# Nanobody substitutions against a Georgenia tetratricopeptide repeat protein

The target is a tetratricopeptide repeat-containing protein from Georgenia.

Target sequence: MRSPITEDDVDELEFSTPDHRRVAERLIKWGDEPHPRDELSPRELLTAAGEQLELAGDPESAEAVYRRAVLAEGMSELDPRSHLMALLLERGDTEEALVLDTQLRRSRPADAATYEYMADVWADHGEDRRALGWVTRGILVHEEGSAFSDTDVAMLCLMRWRIRERQGQEPDDYDLVGIGMDERLDRTQEEHRPR

Starting nanobody, numbered sequentially: QVQLQESGGGLVQAGGSLRLSCAASGTFISFRPMGWYRQAPGKERELVAGISSSGKTRYADSVKGRFTISRDNAKNTVYLQMNSLKPEDTAVYYCAVGRIRRSSSIENVAYWGQGTQVTVSS

The predicted pose of the binder on its target:
């Protein structure tokens, strides 16, 4: 039985080398041979491996690893179904991507990153209605007691407002939160402008 | 459109300090790894410091102990505090933003800043 893996061990591995394929192989081995005191679940380790395979330019291997991650034990921030859906959309497998979207939506992810990522993916493919759905659900999940930060919620509100604004909608209360964040970001940009 | 606005560069005497800032617009940094790269004349661009979405930091050996990377997600901004500057630190410094991911790796940079010149005189 190997030594337990910490979050620091994974971070050090991922930062230490540009050989993303080798990093992925190590993460897969750890995910396949879990230790009871690992700080990362098998799902999280395999999701990290899939990300490394994408960085290596190997989306086919990344897809295979993400499919294993979906079946693995535990939780992962940025659910592997989101990555898998994005890969499927890029190659035109829209029907399966929609099945994953529905599965993920019904699972009610607890992390803000999944909601932002799903909204980004749909928006990048011109699917504003679906993107709007994801940011709105993220805001509602937070209101039901999720541990999203105030900043994360404000960013979701701003993403939501940008979609609704280009649709010609009048601002609602969530949009006002997003507009407030937008104004704070504009002030930060003003402060960085060359003199 | 994504824009990264760097500031804080300039001319400084050896041993001095500078603080670089990079404010992002058009994208959010909360779930993205961030980094600072530098490129000296005639050299390849190299990673100086990286910070994961969860706040874990990594540094090139040549700057460890002298440079500190940090992020302020509420301001959508990343910083590089550079202390004990040496003439060898002279370079154009670039802010880098990765794709949304849980990993701390920043090699596939999604967005680059325009760069800010840092010049350290003897």
């Amino acid at each position: 039985m190997r030594s337990p893996i910490t979050e620091d061990d994974v971070d050090e591995l991922e930062f230490s080398t540009p050989d993303h394929r080798r990093v992925a192989e190590r993460l897969i081995k750890w995910g396949d041979e879990p230790h009871p005191r690992d700080e990362l679940s098998p799902r999280e380790l395999l999701t990290a491996a899939g990300e490394q395979l994408e960085l290596a330019g190997d989306p086919e291997s990344a897809e295979a690893v993400y499919r294993r991650a979906v079946l693995a034990e535990g939780m992962s921030e940025l659910d592997p179904r989101s990555h898998l859906m994005a890969l499927l959309l890029e190659r035109g497998d829209t029907e399966e991507a929609l099945v994953l979207d529905t599965q993920l939506r019904r699972s009610r992810p607890a992390d803000a990153a999944t909601y932002e990522y799903m909204a980004d993916v749909w928006a990048d493919h011109g699917e504003d209605r679906r993107a709007l759905g994801w940011v709105t659900r993220g805001i509602l999940v937070h209101e039901e007691g999720s541990a999203f930060s105030d900043t994360d919620v404000a960013m979701l509100c701003l993403m939501r407002w940008r979609i609704r604004e280009r649709q010609g909608q009048e601002p609602d209360d969530y949009d006002l939160v997003g507009i407030g964040m937008d104004e704070r970001l504009d002030r930060t940009q003003e402060e960085h402008r060359p003199r | 459109q994504v824009q990264l606005q760097e500031s804080g560069g300039g001319l400084v005497q050896a041993g001095g300090s500078l603080r670089l800032s990079c404010a992002a617009s058009g994208t959010f940094i909360s779930f993205r790894p961030m980094g600072w790269y530098r490129q000296a004349p005639g050299k390849e661009r190299e990673l100086v410091a990286g910070i994961s979405s969860s706040g874990k930091t990594r540094y090139a050996d040549s700057v460890k102990g002298r440079f500190t990377i940090s992020r302020d997600n509420a301001k959508n901004t990343v910083y590089l505090q550079m202390n004990s500057l040496k003439p060898e630190d002279t370079a154009v410094y670039y802010c880098a933003v990765g794709r949304i991911r849980r990993s701390s790796s920043i090699e596939n940079v999604a967005y680059w800043g325009q760069g800010t010149q840092v010049t350290v005189s003897s």

Every structure and binding outcome here comes from computation, and nothing was measured.

## CDR3 and CDR2

With R101P/S103I in CDR3, predicted binding was reduced. R101 had rested against target E51 and L55, while the proline met L78 in a shifted pose. Isoleucine gave up S103's hydrogen bonds to target E51 and Q52, a plausible cost, though neither substitution was tested alone.

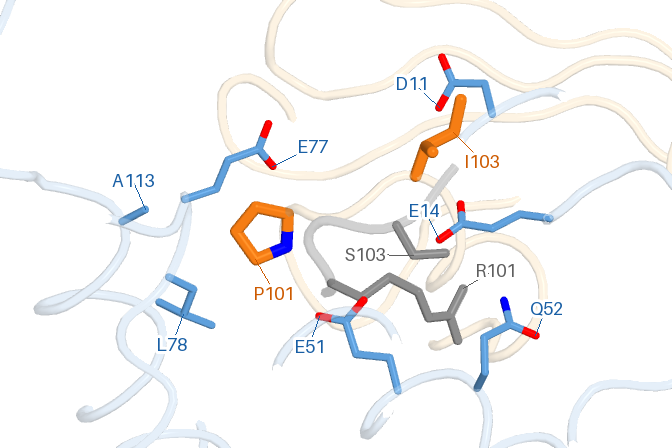
R101P/S103I near target E51, Q52 and L78, with old side chains gray, new ones orange and target residues blue. Each close-up shows one of several predicted models, with close polar atoms joined by dashes; some don't hold up in repeat predictions, and the text doesn't count them.

K56R/R58H in CDR2 improved predicted binding and was carried forward. K56 had only leaned on target D11, whereas arginine formed salt bridges with both E7 and D11. Its broad guanidinium group probably suits this acidic helix. H58 kept the contact with target F15.

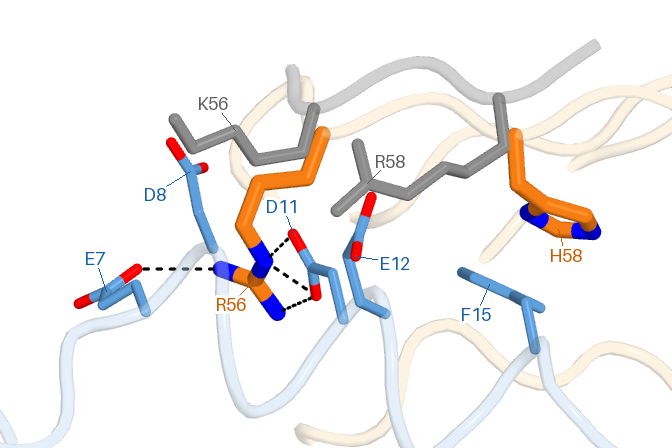
K56R/R58H with target E7, D11 and F15.

Back in CDR3, S103L/S104A was expected to be a much weaker binder than the best design so far. Between them, the serines had hydrogen-bonded to target E14, E51 and Q52. Their replacements only grazed the surface and the pose moved, suggesting that this polar network helped seat the loop.

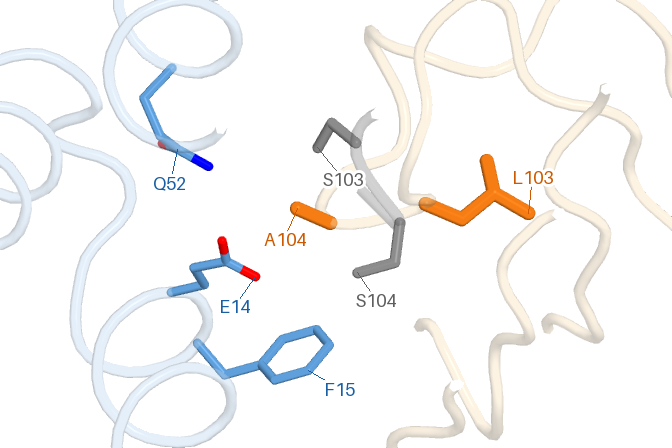
S103L/S104A near target E14, F15 and Q52, with the old binder overlaid on the new pose.

## CDR1 and CDR3

Predicted binding fell sharply with F28E/S103L/S105Y, and no reliable pose emerged. CDR1's F28 had lain against target M155, L158, M159 and L185, a greasy patch ill suited to a charge. The hydroxyls of S103 and S105, both bonded to target Q52, were also displaced, so the blame cannot be divided.

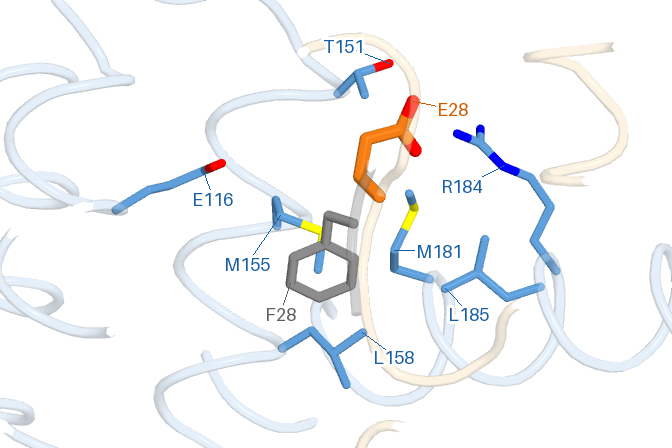
F28E with target E116, M155, L158 and L185.

F28M/I100F was expected to be a stronger binder and became the best design so far. In a shifted pose, M28 kept target M155, reached A112, D152 and L156, and made a backbone hydrogen bond to E116. I100 had touched target L78, E116 and Y117, while F100 lay against E51, E54 and L55. Flexible methionine and a broad ring may each have fitted better, but their contributions were not separated.

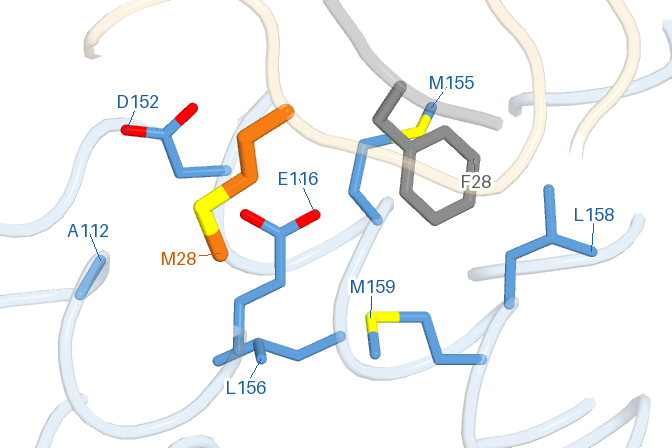
F28M among target A112, E116, M155 and L156.

I29V alone greatly reduced predicted binding and left no dependable pose. I29 had made no lasting contact with the target, so the contacts do not explain this.

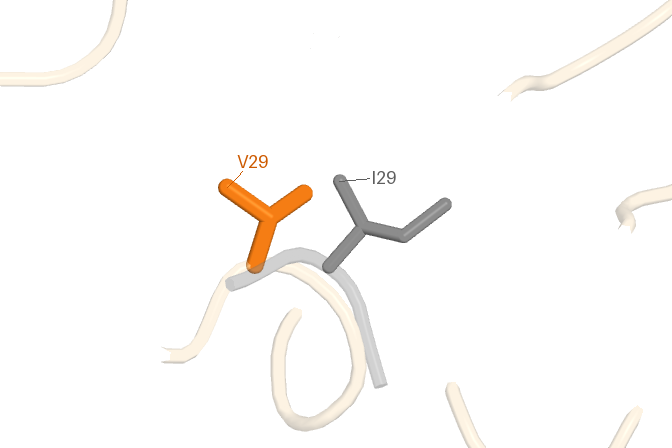
I29V overlaid on the earlier pose, with no target residue close enough to draw.

T27I/S105G left predicted binding essentially unchanged and was not kept. Isoleucine lost T27's hydrogen bond to target E116, while S105 had only brushed E14 and F15. A new salt bridge from binder R101 to target E77 may have helped compensate.

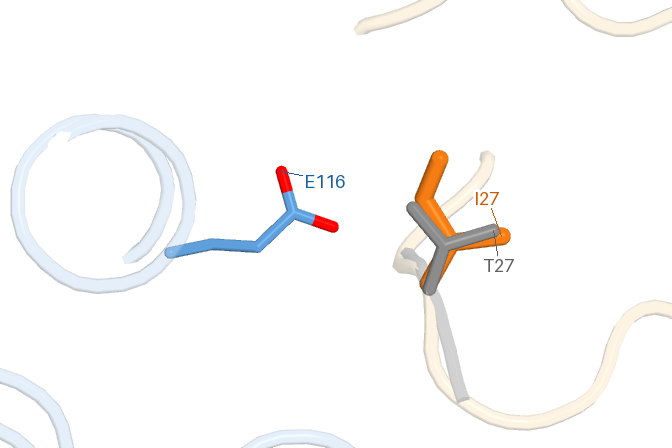
T27I beside target E116.

F31D/F100S brought a large reduction in predicted binding. F31 had rested on target E77 and A113, but aspartate landed near the like-charged D152. Serine kept none of F100's packing, and the pose shifted. Both repulsion and lost surface are plausible causes.

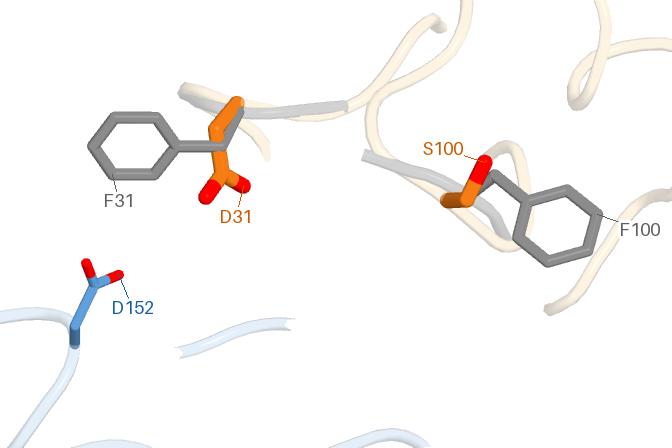
F31D/F100S with target D152, the old binder overlaid on the new pose.

M28G/F31L was expected to be a weaker binder. Glycine had no side chain to fill M28's place around target A112, M155 and L156. L31 still reached target A113 in the shifted pose, so the vacancy at 28 seems the likelier cause.

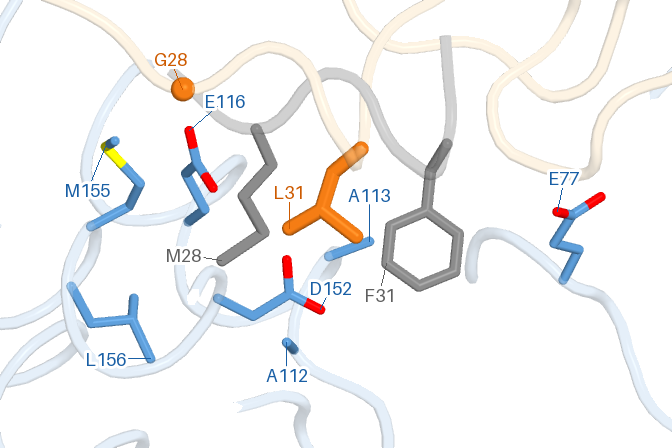
M28G/F31L near target A113, E116, M155 and L156.

## CDR2 and CDR3 at the acidic surface

For R56P/F100L/Y111D, predicted binding was greatly reduced, with no trustworthy pose. Proline could not supply R56's salt bridge, by then with target D8, and leucine offered less surface than F100. Binder Y111 had only skimmed target D120, where an added negative charge might be repelled.

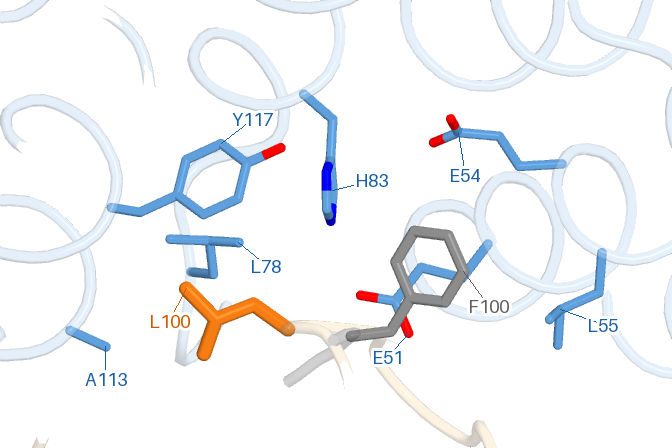
F100L overlaid on the earlier pose, near target E51, E54 and L55.

The single substitution E107D improved predicted binding and was retained. Both acids hydrogen-bonded to target H20. The shorter one may have let CDR3 settle differently: binder R99 gained a salt bridge to target E54, while the loop's backbone bonds to E51 disappeared.

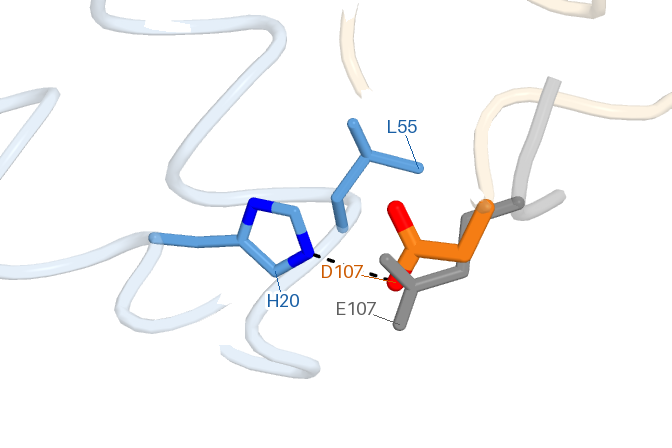
E107D with target H20 and L55.

S103T reduced predicted binding. Threonine kept serine's hydrogen bond to target Q52 and added bonds to E14 and E51, so the contacts do not account for the loss. Branching might strain the loop, but that is a guess.

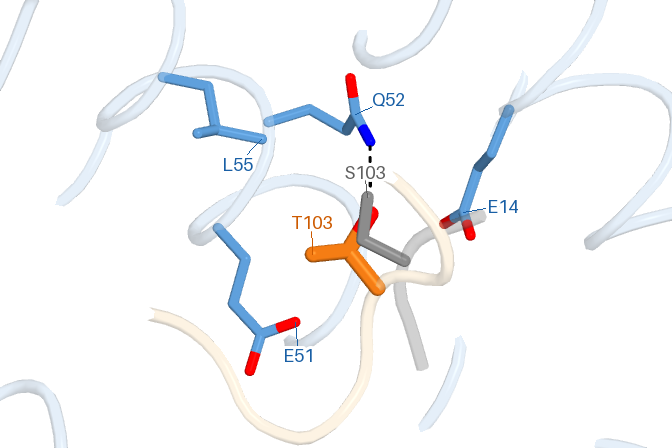
S103T among target E14, E51 and Q52.

A weaker binder was also expected from T27Y/R102W. Tyrosine lost T27's hydrogen bond to target E116. Tryptophan packed widely, including against target V10, L40 and A48, but surrendered R102's salt bridges to E7, E44 and E77. Since T27I/S105G had lost the same E116 bond without a net penalty, the missing charge is the likelier explanation.

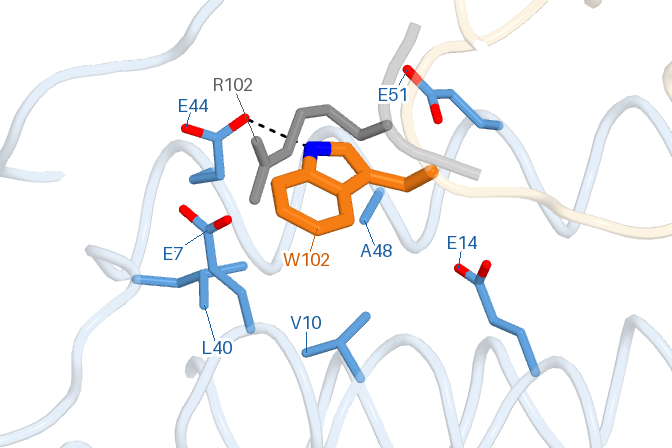
R102W near target E7, V10, L40 and E44.

G26R/R102G/D107V greatly reduced predicted binding and produced a different pose. CDR1's new R26 sat near target R162, positive against positive. Glycine lost R102's salt bridges, and valine touched target E51 instead of bonding to H20. Any of these could have contributed.

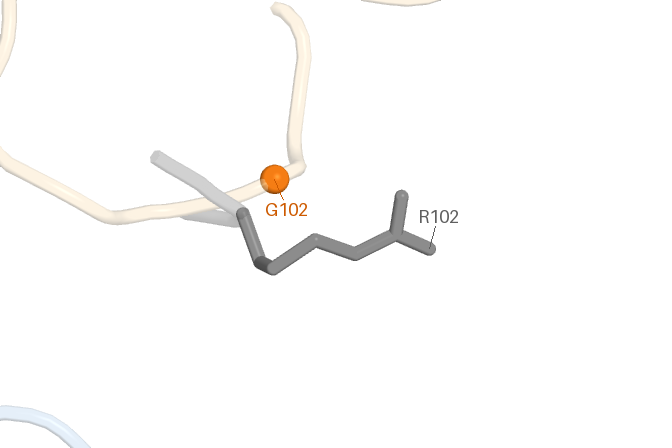
R102G with the old binder overlaid on the new pose and no target residue close enough to draw.

## The CDR3 loop and its CDR1 and CDR2 neighbors

Predicted binding improved with I29V/R101P/S104L, which became the best design so far. V29 made no lasting target contact. P101 kept R101's packing on target E77 and L78, though not its hydrogen bond or salt bridge. L104 traded serine's contacts with target D11 for packing on F15, a natural partner for leucine, and kept the backbone bond to E14. Binder R32 also gained salt bridges to target E116 and D120. I29V and R101P had both appeared in losing variants, so their effects probably depend on context, and L104 cannot be credited alone.

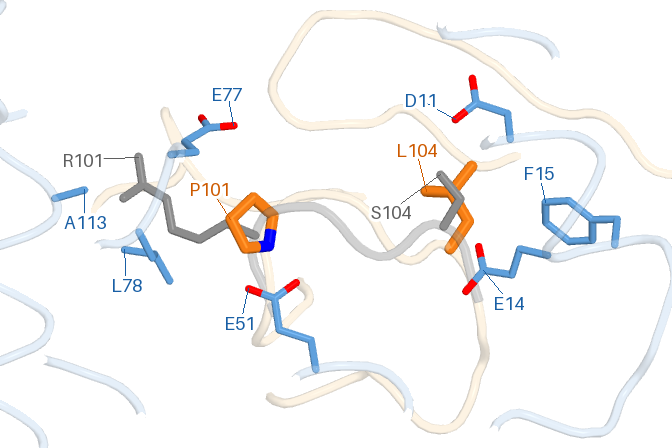
R101P/S104L near target E14, F15, E77 and L78.

S53K/F100N was expected to be a far weaker binder. In CDR2, lysine lost S53's hydrogen bond to target E77 and formed no salt bridge in return. Asparagine hardly reached target E51, where F100 had covered E51, E54, L55 and H83. The pose shifted, perhaps for want of that ring.

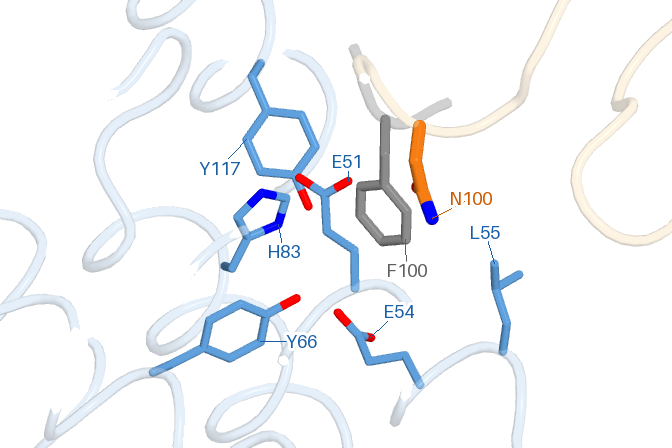
F100N near target E51, E54, L55 and H83.

With F100P/R102M, predicted binding dropped steeply and no convincing pose was found. The variant removed both the aromatic ring and the arginine then paired with target E7 and D11. Adjacent prolines at 100 and 101 may also have constrained the loop.

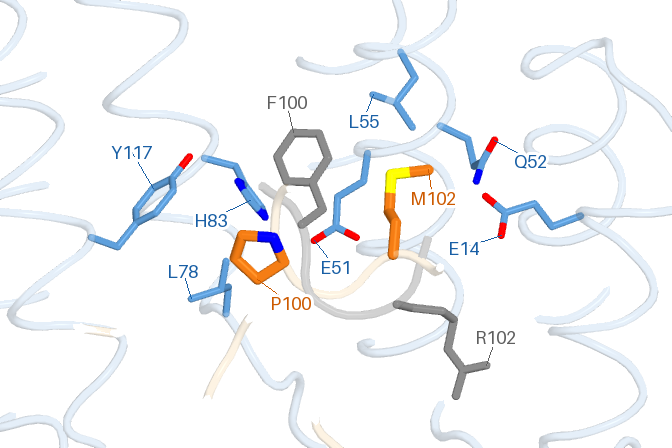
F100P/R102M overlaid on the earlier pose, near target E14, E51, L55 and H83.

## The whole interface

The best design overall carried F28M/I29V/K56R/R58H/I100F/R101P/S104L/E107D. Its predicted binding was greatly improved over the start, with a confidently modelled interface.

Final sequence: QVQLQESGGGLVQAGGSLRLSCAASGTMVSFRPMGWYRQAPGKERELVAGISSSGRTHYADSVKGRFTISRDNAKNTVYLQMNSLKPEDTAVYYCAVGRFPRSLSIDNVAYWGQGTQVTVSS

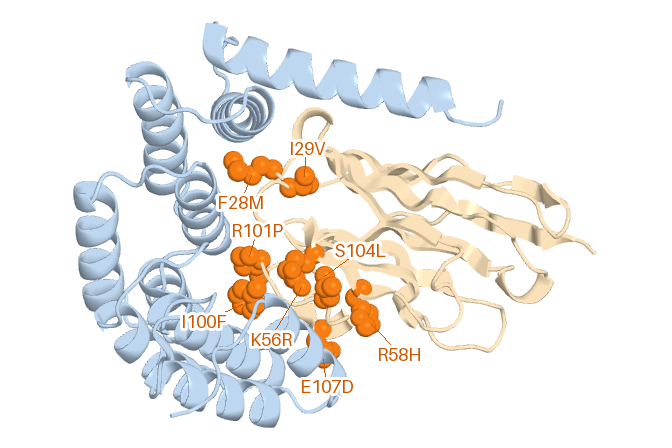
The final complex, with the target pale blue, the binder pale orange and the substituted side chains as orange spheres.

The predictions favor positive charge that reaches the target's acidic residues: binder R56 and R102 at the E7/D8/D11 cluster, R32 at E116 and D120, and R99 at E54.

They also favor hydrophobic side chains at a few anchors: methionine at binder position 28 by target M155 and L156, phenylalanine at 31 by L78 and A113, phenylalanine at 100 by L55 and H83, and leucine at 104 on F15. Much of this evidence comes from combined substitutions. Single substitutions support short polar residues at two positions, aspartate over glutamate at 107 and serine over threonine at 103.

The predictions argue against acids at binder positions 28 and 31, arginine at 26, and removing the charge at 56 or 102. Every variant that replaced F100 or S103 also fared worse. Even a conservative substitution without target contacts, such as I29V, is best judged in the design that will carry it.